Q: An arginine sits on one helix of this site, a positive charge among small side chains. What meets it? The target is a phage tail protein from Rhodobacterales: MTQLVLNALTDHYNRLRLQCYVVPGITQADGGPLEIYYDPPTNAQGNEIQTRAKGNTALTTLYTVLLLAKDKDGNRLFDDSAGTVQALTENVPGRVLTGIAAAIMTFSDGAKLGNSSSPAPTPDLSTG

The starting nanobody, numbered sequentially along its chain, is: QVKLEESGGGLVQAGGSLRLSCAASGSISGINVMGWFRQAPGKEREFVADIFYNFDATYYADSVKGRFTIYRDNYKNTVYLQMNSLKPEDTAVYYCNARKLRINAEYWGQGTQVTVSS

Here is the predicted structure of the unmutated complex.
């Protein structure tokens, strides 16, 4: 029972590896959208993030991105050197980091793109 | 399908206050961000404020920082925008926005008019 359940859980996790988040409104040098890859966070990764962040919300978002964001090949995008931490802290808008961290931490039910969205309303330009 | 219903708009004199509300209903599971955009006559729609559910982190456009406060009701899937020290330049249609970041889904309300007279 224990091993059969562990196998099913592990197989499920392995099918969800290398999810992709497209960062809105940011393009790379080649003109393509900025894409952040990640695996579903494990309990061990969550513990590491909490250890580094020491309960600070801004540091929680920072370490979520720093430790979990990957390229399309599954390699980490960021090292944890002081220079990288300083650059993410000082040279990246906090709202952008928070968006990436939120995407990584949200559970996926199969990572489908293009789900339905409401169209933006037409503006009323006649307001006095 | 997510439905967003705004309320609380209206006419107010400069220096006054209004509170906008936006209630989300329908398939709201997975909404990460709710917030407000506005569009004045002859201008492009601009960001005003949002709140990220995962971290309760809030962000504001520079033009409203210190005057506007966004917050949410944890139990009602409702977000509020308290607008203080209103200026004629704040006159616009205010749109509620909700996003499911993982699937790049975005939802809009129909808008509520805010008019600030001098």
């Amino acid at each position: 029972m224990t091993q059969l359940v562990l196998n099913a859980l592990t197989d499920h996790y392995n099918r969800l590896r290398l999810q992709c988040y497209v960062v809105p409104g940011i393009t790379q040098a080649d003109g393509g959208p900025l894409e952040i890859y990640y695996d579903p966070p494990t309990n061990a990764q969550g513990n590491e993030i909490q250890t580094r962040a020491k309960g600070n919300t801004a540091l929680t978002t920072l370490y979520t991105v720093l430790l979990l964001a990957k390229d399309k090949d599954g390699n980490r995008l960021f090292d944890d050197s002081a220079g990288t931490v300083q650059a993410l802290t000082e040279n990246v808008p906090g709202r952008v980091l928070t968006g990436i961290a939120a995407a990584i931490m949200t559970f996926s039910d199969g990572a489908k793109l293009g789900n339905s969205s409401s169209p933006a309303p037409t503006p009323d330009l006649s307001t006095g | 399908q997510v439905k967003l219903e705004e309320s609380g708009g209206g006419l107010v004199q400069a220096g006054g206050s209004l509170r906008l509300s936006c209630a989300a209903s329908g398939s709201i599971s997975g909404i990460n961000v709710m917030g407000w955009f506005r569009q004045a006559p002859g201008k492009e729609r601009e960001f005003v404020a949002d709140i990220f559910y995962n971290f309760d982190a809030t962000y504001y456009a520079d033009s409203v920082k210190g005057r506007f406060t966004i917050y949410r009701d944890n139990y009602k899937n409702t977000v509020y925008l308290q607008m203080n020290s209103l200026k004629p330049e704040d006159t616009a249609v205010y749109y509620c926005n909700a996003r499911k970041l993982r699937i790049n889904a975005e939802y809009w309300g129909q808008g509520t008019q805010v008019t600030v007279s001098s």

A: That is target Arg95. It forms a salt bridge with binder Asp50 and lies against binder Phe47, Phe52 and Tyr59. The structures are computed rather than measured, as is every verdict on whether a mutation helps, harms or spares binding.

Q: What do Asn54Phe, Ala57Ser and Arg102Ser do together?

A: Asn54 rests on target Ala102, Ala57 grazes target Thr98, and Arg102 hydrogen-bonds to target Gln19, Tyr38 and the Thr106 backbone. This design is predicted to bind more tightly and becomes the working design. Phe54 covers target Met105 and Thr106, while Ser102 keeps the backbone bond and fits against target Phe107 and Ser108. Binder Asn104 gains bonds to the backbone of target Cys20 and Val22. CDR3 may seat better, though the mutations share the credit.

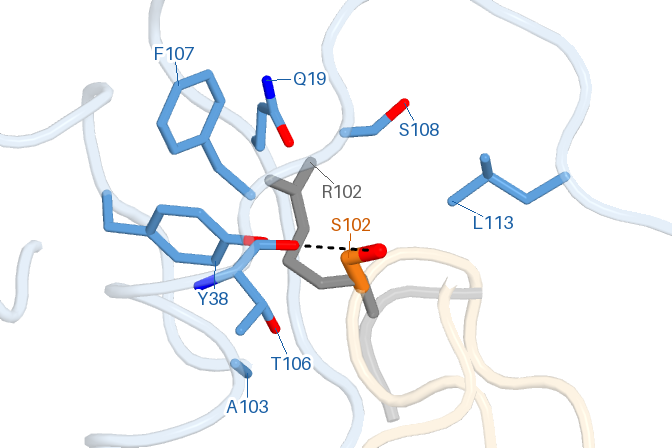
Arg102Ser near target Tyr38, Thr106 and Phe107, with the old side chain gray, the new one orange and target residues blue. The close-ups each come from a single predicted structure, whose polar contacts are dashed; the discussion ignores those that don't recur across predictions.

Q: What about Asp50Asn, Phe54Pro and Ile103Tyr?

A: Asp50 pairs with target Arg95, Phe54 covers target Met105 and Thr106, and Ile103 brushes target Ser108. The design is expected to be a far weaker binder, with no reliable placement. Losing the salt bridge or constraining CDR2 with proline could each be responsible.

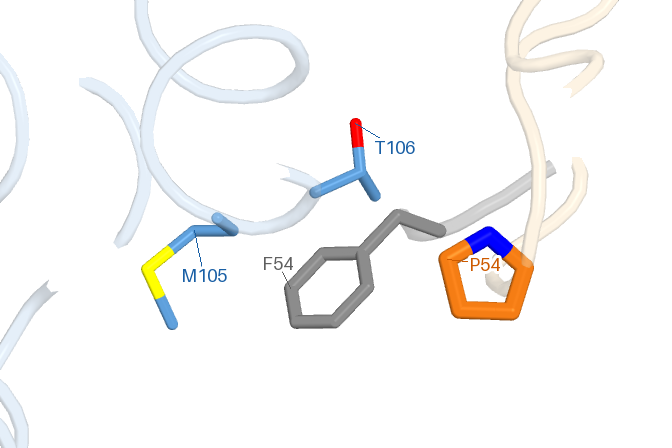
Phe54Pro overlaid on the earlier pose, beside target Met105 and Thr106.

Q: And Gly30Asn, Phe54Gln and Leu101Gln?

A: Gly30 has no steady contact, Phe54 lies on the target helix, and Leu101 sits among target Tyr21, Gly99, Ala102 and Ala103. Predicted binding is about unchanged, so the working design stays. Gln54 only skims the helix, but Gln101 hydrogen-bonds to target Tyr21 and the Gly99 backbone, perhaps offsetting the lost packing.

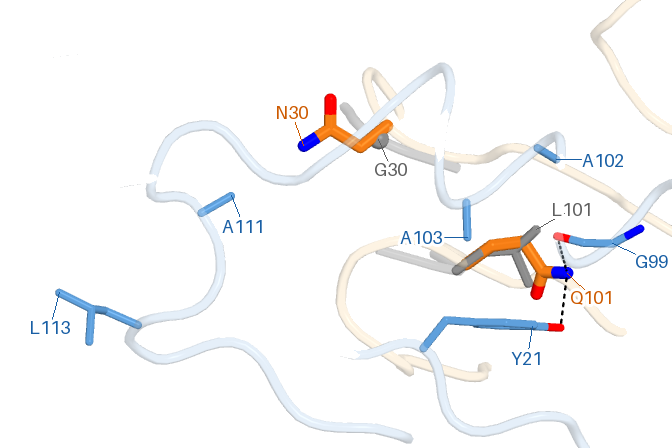
Leu101Gln and Gly30Asn, with target Tyr21, Gly99, Ala102 and Leu113.

Q: How does Phe55Ala fare alone?

A: Phe55 spans target Thr57, Thr61, Ala101 and Ala102. The mutation is predicted to weaken binding. Ala55 just reaches target Thr57, and binder Phe54 moves toward the vacated surface, leaving target Thr106. This patch of small residues seems to need a large side chain over it.

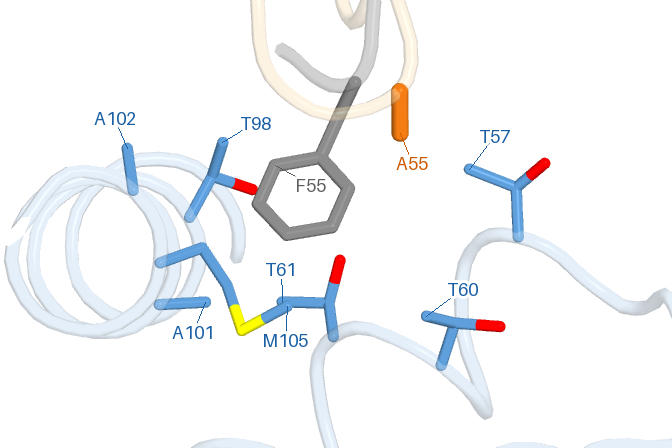
Phe55Ala beside target Thr57, Thr61, Ala101 and Ala102.

Q: What happens with Ser27Ile and Ser57Gly?

A: Ser27 makes no lasting contact, and Ser57 lightly touches target Thr57 and Thr98. The pair is predicted to bind more weakly. Neither new residue engages the target. Glycine might loosen CDR2, but the contacts explain little.

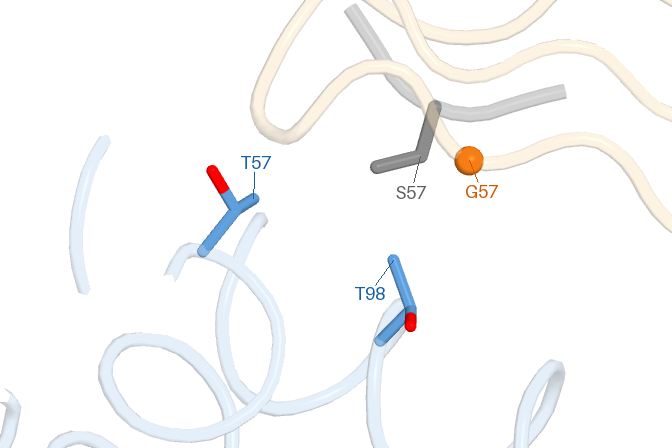
Ser57Gly near target Thr57 and Thr98.

Q: And Ser29Phe with Tyr53Phe?

A: Neither original residue touches the target consistently. Binding is expected to stay much the same, and the pair is not kept. Phe29 merely grazes target Asp109 and Lys112, charged neighbors that offer a ring little, and Phe53 stays clear.

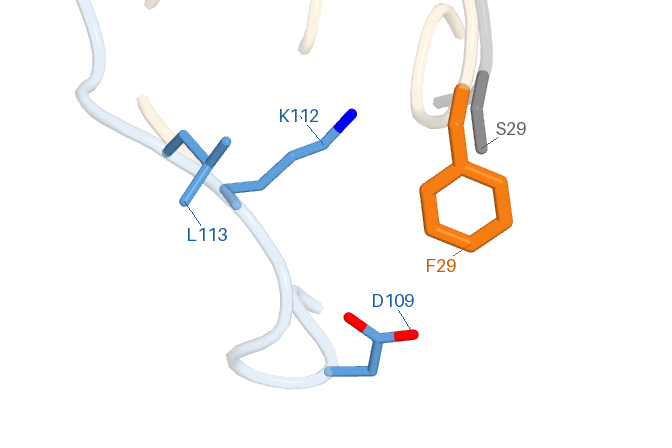
Ser29Phe near target Asp109, Lys112 and Leu113.

Q: What of Phe54Ile with Asn104Asp?

A: Phe54 lies on target Met105 and Thr106, and Asn104 bonds to the backbone of target Cys20 and Val22. The design is predicted to bind much more weakly, and its position becomes uncertain. Aspartate lacks the amide hydrogens that can donate to a strand's carbonyls, a plausible cause, though Ile54 may contribute.

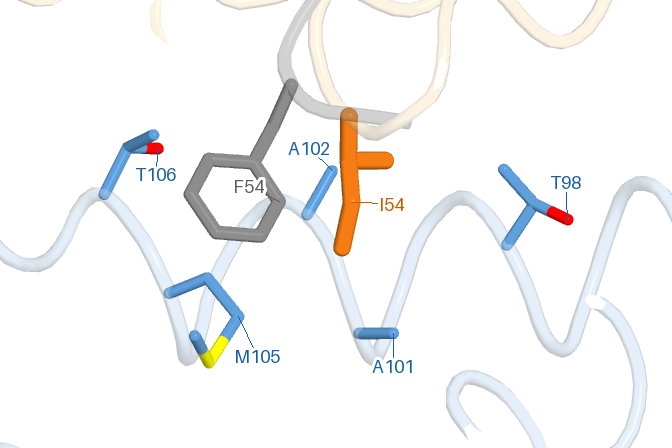
Phe54Ile beside target Ala102, Met105 and Thr106.

Q: What does Asp56Asn do?

A: Asp56, in CDR2, has no stable target contact. The mutation is predicted to strengthen binding and joins the working design. Asn56 makes no contact either, and binder Ser102 loses its bond to target Thr106, so contacts do not explain the gain. Removing the charge may affect the loop indirectly.

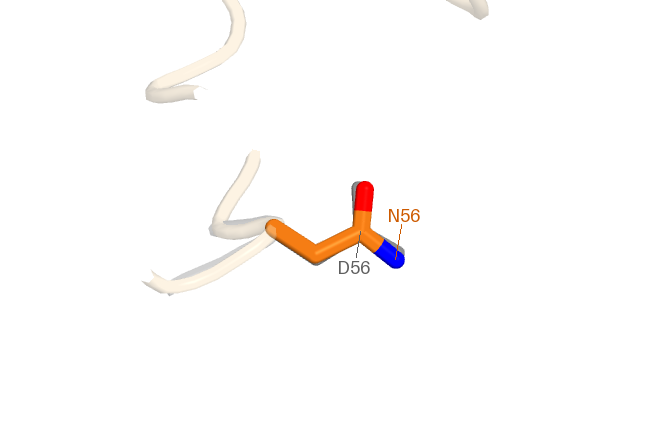
Asp56Asn, with no target residue close enough to draw.

Q: How about Gly30Lys, Arg99Leu and Tyr107Phe?

A: The old residues make only glancing contacts: Gly30 with target Leu113, Arg99 with target Pro24, and Tyr107 with target Ser116 to Ser118. A much weaker binder is expected. Lys30 gains a salt bridge to target Asp109, Phe107 settles on target Ser116 and Ser117, and Leu99 loses touch. Added contacts evidently need not help, and the cause is unclear.

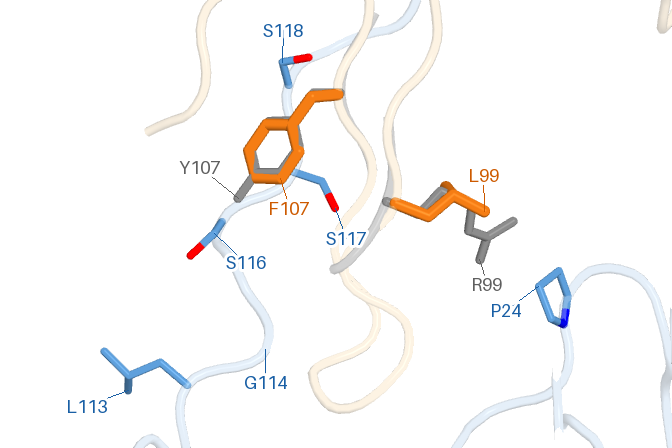
Tyr107Phe and Arg99Leu, with target Pro24 and Ser116 to Ser118.

Q: And the reversions Ser57Ala and Ser102Arg?

A: Ser57 brushes target Thr57 and Thr98, while Ser102 nestles against target Phe107 and Ser108. Together they are predicted to weaken binding greatly. The nanobody shifts, with Arg102 against target Phe107 and Ala57 skimming target Thr98. Arginine's bulk may displace CDR3, but this pair cannot establish that.

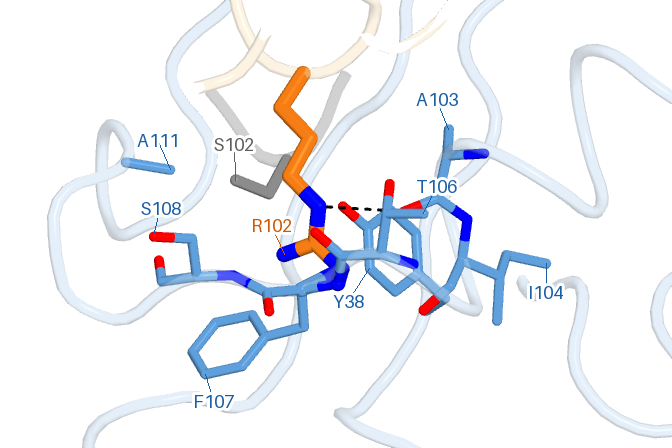
Ser102Arg among target Tyr38, Thr106, Phe107 and Ser108.

Q: What follows from Phe54Trp and Tyr59Arg?

A: Phe54 covers target Met105 and Thr106. Tyr59 lies along target Gly94, Arg95 and Thr98, hydrogen-bonding to the Gly94 backbone and Thr98. This design is predicted to bind far more weakly, without a dependable pose. Arg59 would sacrifice the ring and put like charge beside target Arg95, and Trp54 might crowd the helix.

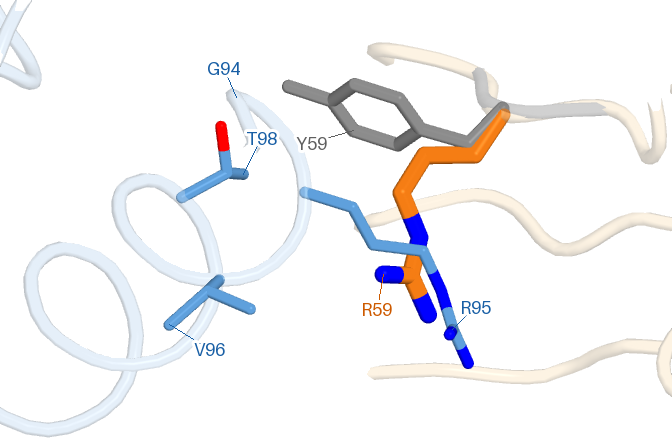
Tyr59Arg overlaid on the earlier pose, near target Gly94, Arg95 and Thr98.

Q: What about Ser102Ile alone?

A: Ser102 sits against target Phe107 and Ser108. Isoleucine is predicted to weaken binding sharply, and no convincing complex emerges. Its branched side chain is probably too bulky so near the target's backbone.

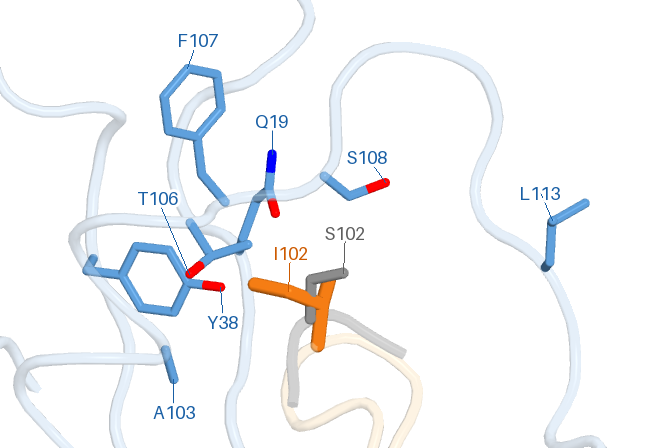
Ser102Ile beside target Thr106, Phe107 and Ser108.

Q: And Asn104Trp?

A: Asn104 rests on target Val22 and bonds to the backbone there and at target Cys20. The design is expected to be a far weaker binder, with no trustworthy placement. A large indole presumably cannot reproduce the small amide's fit along the strand.

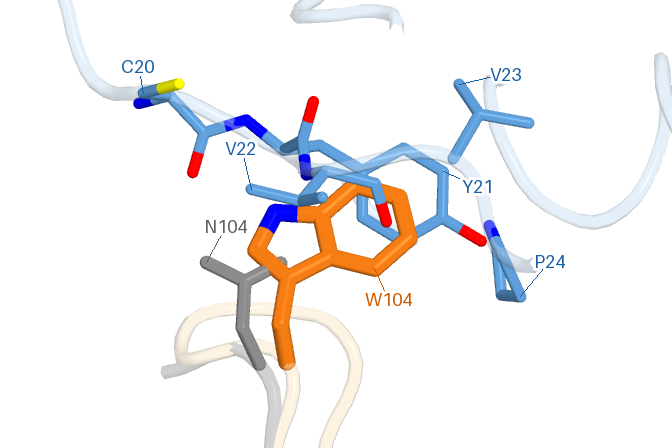
Asn104Trp overlaid on the earlier pose, along target Cys20 to Pro24.

Q: How do Tyr59Glu and Tyr107Asp fare?

A: Tyr59 contacts target Gly94, Arg95 and Thr98, and Tyr107 skims target Ser116 to Ser118. The pair is predicted to bind much more weakly, leaving the pose unresolved. Glutamate might seem suited to target Arg95, but losing either ring could outweigh any attraction.

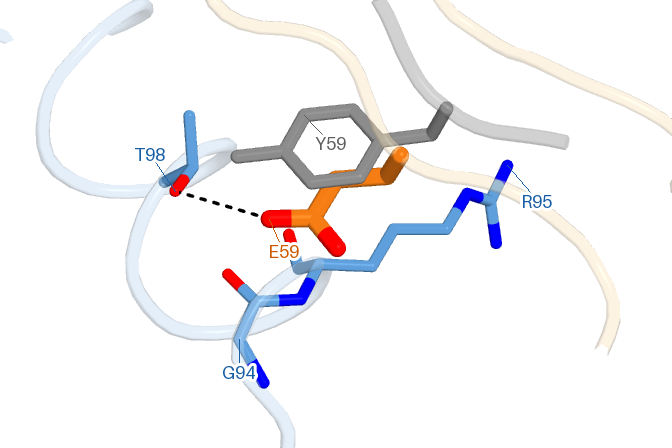
Tyr59Glu near target Gly94, Arg95 and Thr98.

Q: What about Tyr59Phe with Arg99Lys?

A: Tyr59 bonds through its hydroxyl to target Gly94 and Thr98, and Arg99 just reaches target Pro24. These mutations are predicted to weaken binding. Phe59 keeps the packing without the hydrogen bonds, and Lys99 brings positive charge near target Arg95. Either could account for the loss.

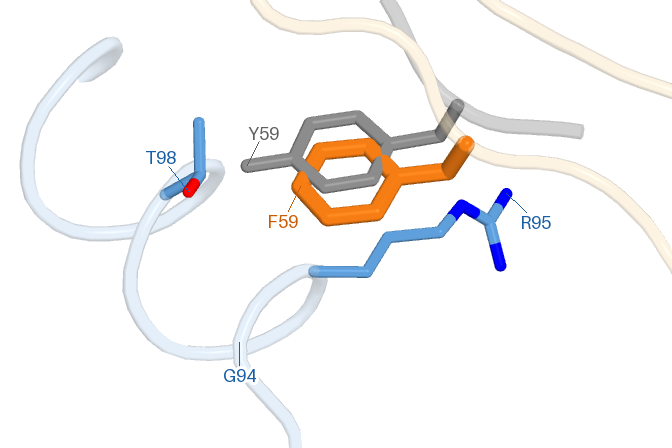
Tyr59Phe against target Gly94, Arg95 and Thr98.

Q: What does Phe54Val do?

A: Phe54 reaches across to target Met105 and Thr106. With valine, the design is expected to be a weaker binder. Val54 touches target Ala102 instead, and binder Phe55 slips off target Thr61, Ala101 and Ala102. Since glutamine was tolerated alongside other mutations, valine's short, branched shape may matter more than the missing ring.

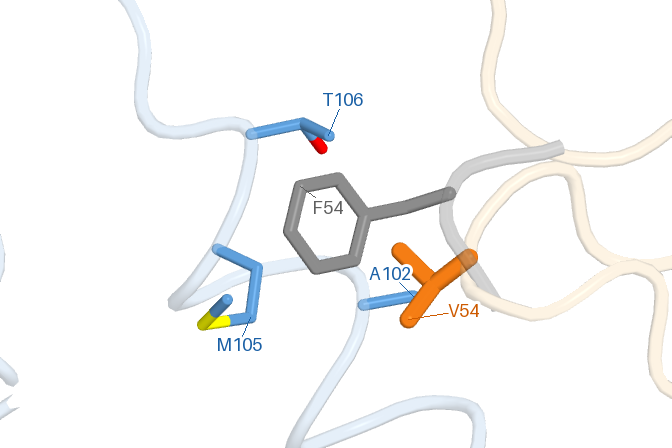
Phe54Val beside target Ala102, Met105 and Thr106.

Q: And Ser102Arg by itself?

A: Ser102 lies against target Phe107 and Ser108. The design is predicted to bind far more weakly. Arg102 bonds to target Tyr38 and the Thr106 backbone, but binder Asn104 loses its bond to target Cys20. Taken with isoleucine, this suggests that bulk here disturbs how CDR3 sits.

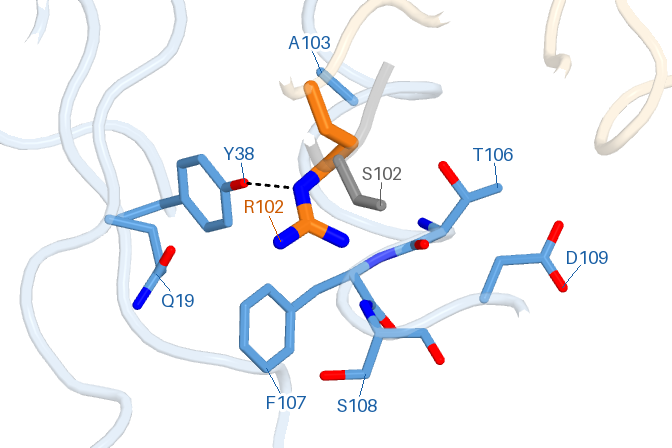
Ser102Arg among target Tyr38, Thr106 and Phe107.

Q: What about Tyr53Phe with Thr58Ile?

A: Neither CDR2 residue has a steady partner on the target. The pair is predicted to strengthen binding and is carried forward. Neither replacement gains a contact, so the reason is unclear. Tyr53Phe made no evident difference alongside Ser29Phe, which hints at Thr58Ile without isolating it.

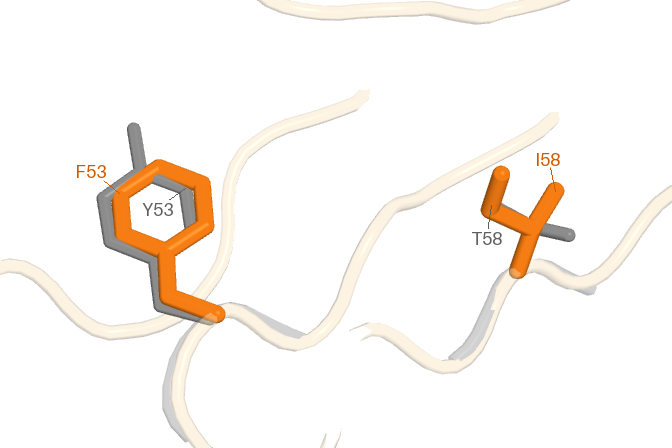
Tyr53Phe and Thr58Ile, with no target residue near enough to draw.

Q: Which design is best overall?

A: This last one, carrying Tyr53Phe, Asn54Phe, Asp56Asn, Ala57Ser, Thr58Ile and Arg102Ser. It is predicted to bind far more tightly than the start, with moderate confidence in the modelled interface. Its sequence is: QVKLEESGGGLVQAGGSLRLSCAASGSISGINVMGWFRQAPGKEREFVADIFFFFNSIYYADSVKGRFTIYRDNYKNTVYLQMNSLKPEDTAVYYCNARKLSINAEYWGQGTQVTVSS

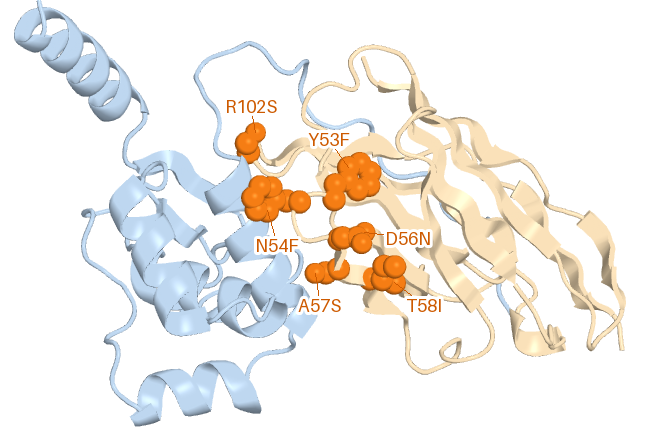
The final complex, with the target pale blue, the binder pale orange and side chains differing from the start as orange spheres.

Q: What does this target want from a binder?

A: The predictions favor aromatic cover on its helices: binder Phe55 over target Thr61, Ala101 and Ala102, and binder Phe54, rather than valine, over target Met105 and Thr106. Around target Arg95 they retain binder Asp50, Phe47, Phe52 and Tyr59 with its hydroxyl, although none of these was changed alone.

In CDR3 they favor a small serine at 102 and an asparagine at 104 bonding to the target strand, with Leu101 against target Tyr21. Binder Glu106 to Trp108 follow the target's loop from Asn115 to Pro121. Away from direct contact, they prefer neutral Asn56 and the Phe53 and Ile58 pair.

They disfavor bulk at binder positions 102 and 104, shrinking Phe55 and, less certainly, charge at 59. An extra hydrogen bond or salt bridge seems worth little if it unsettles the rest of the fit.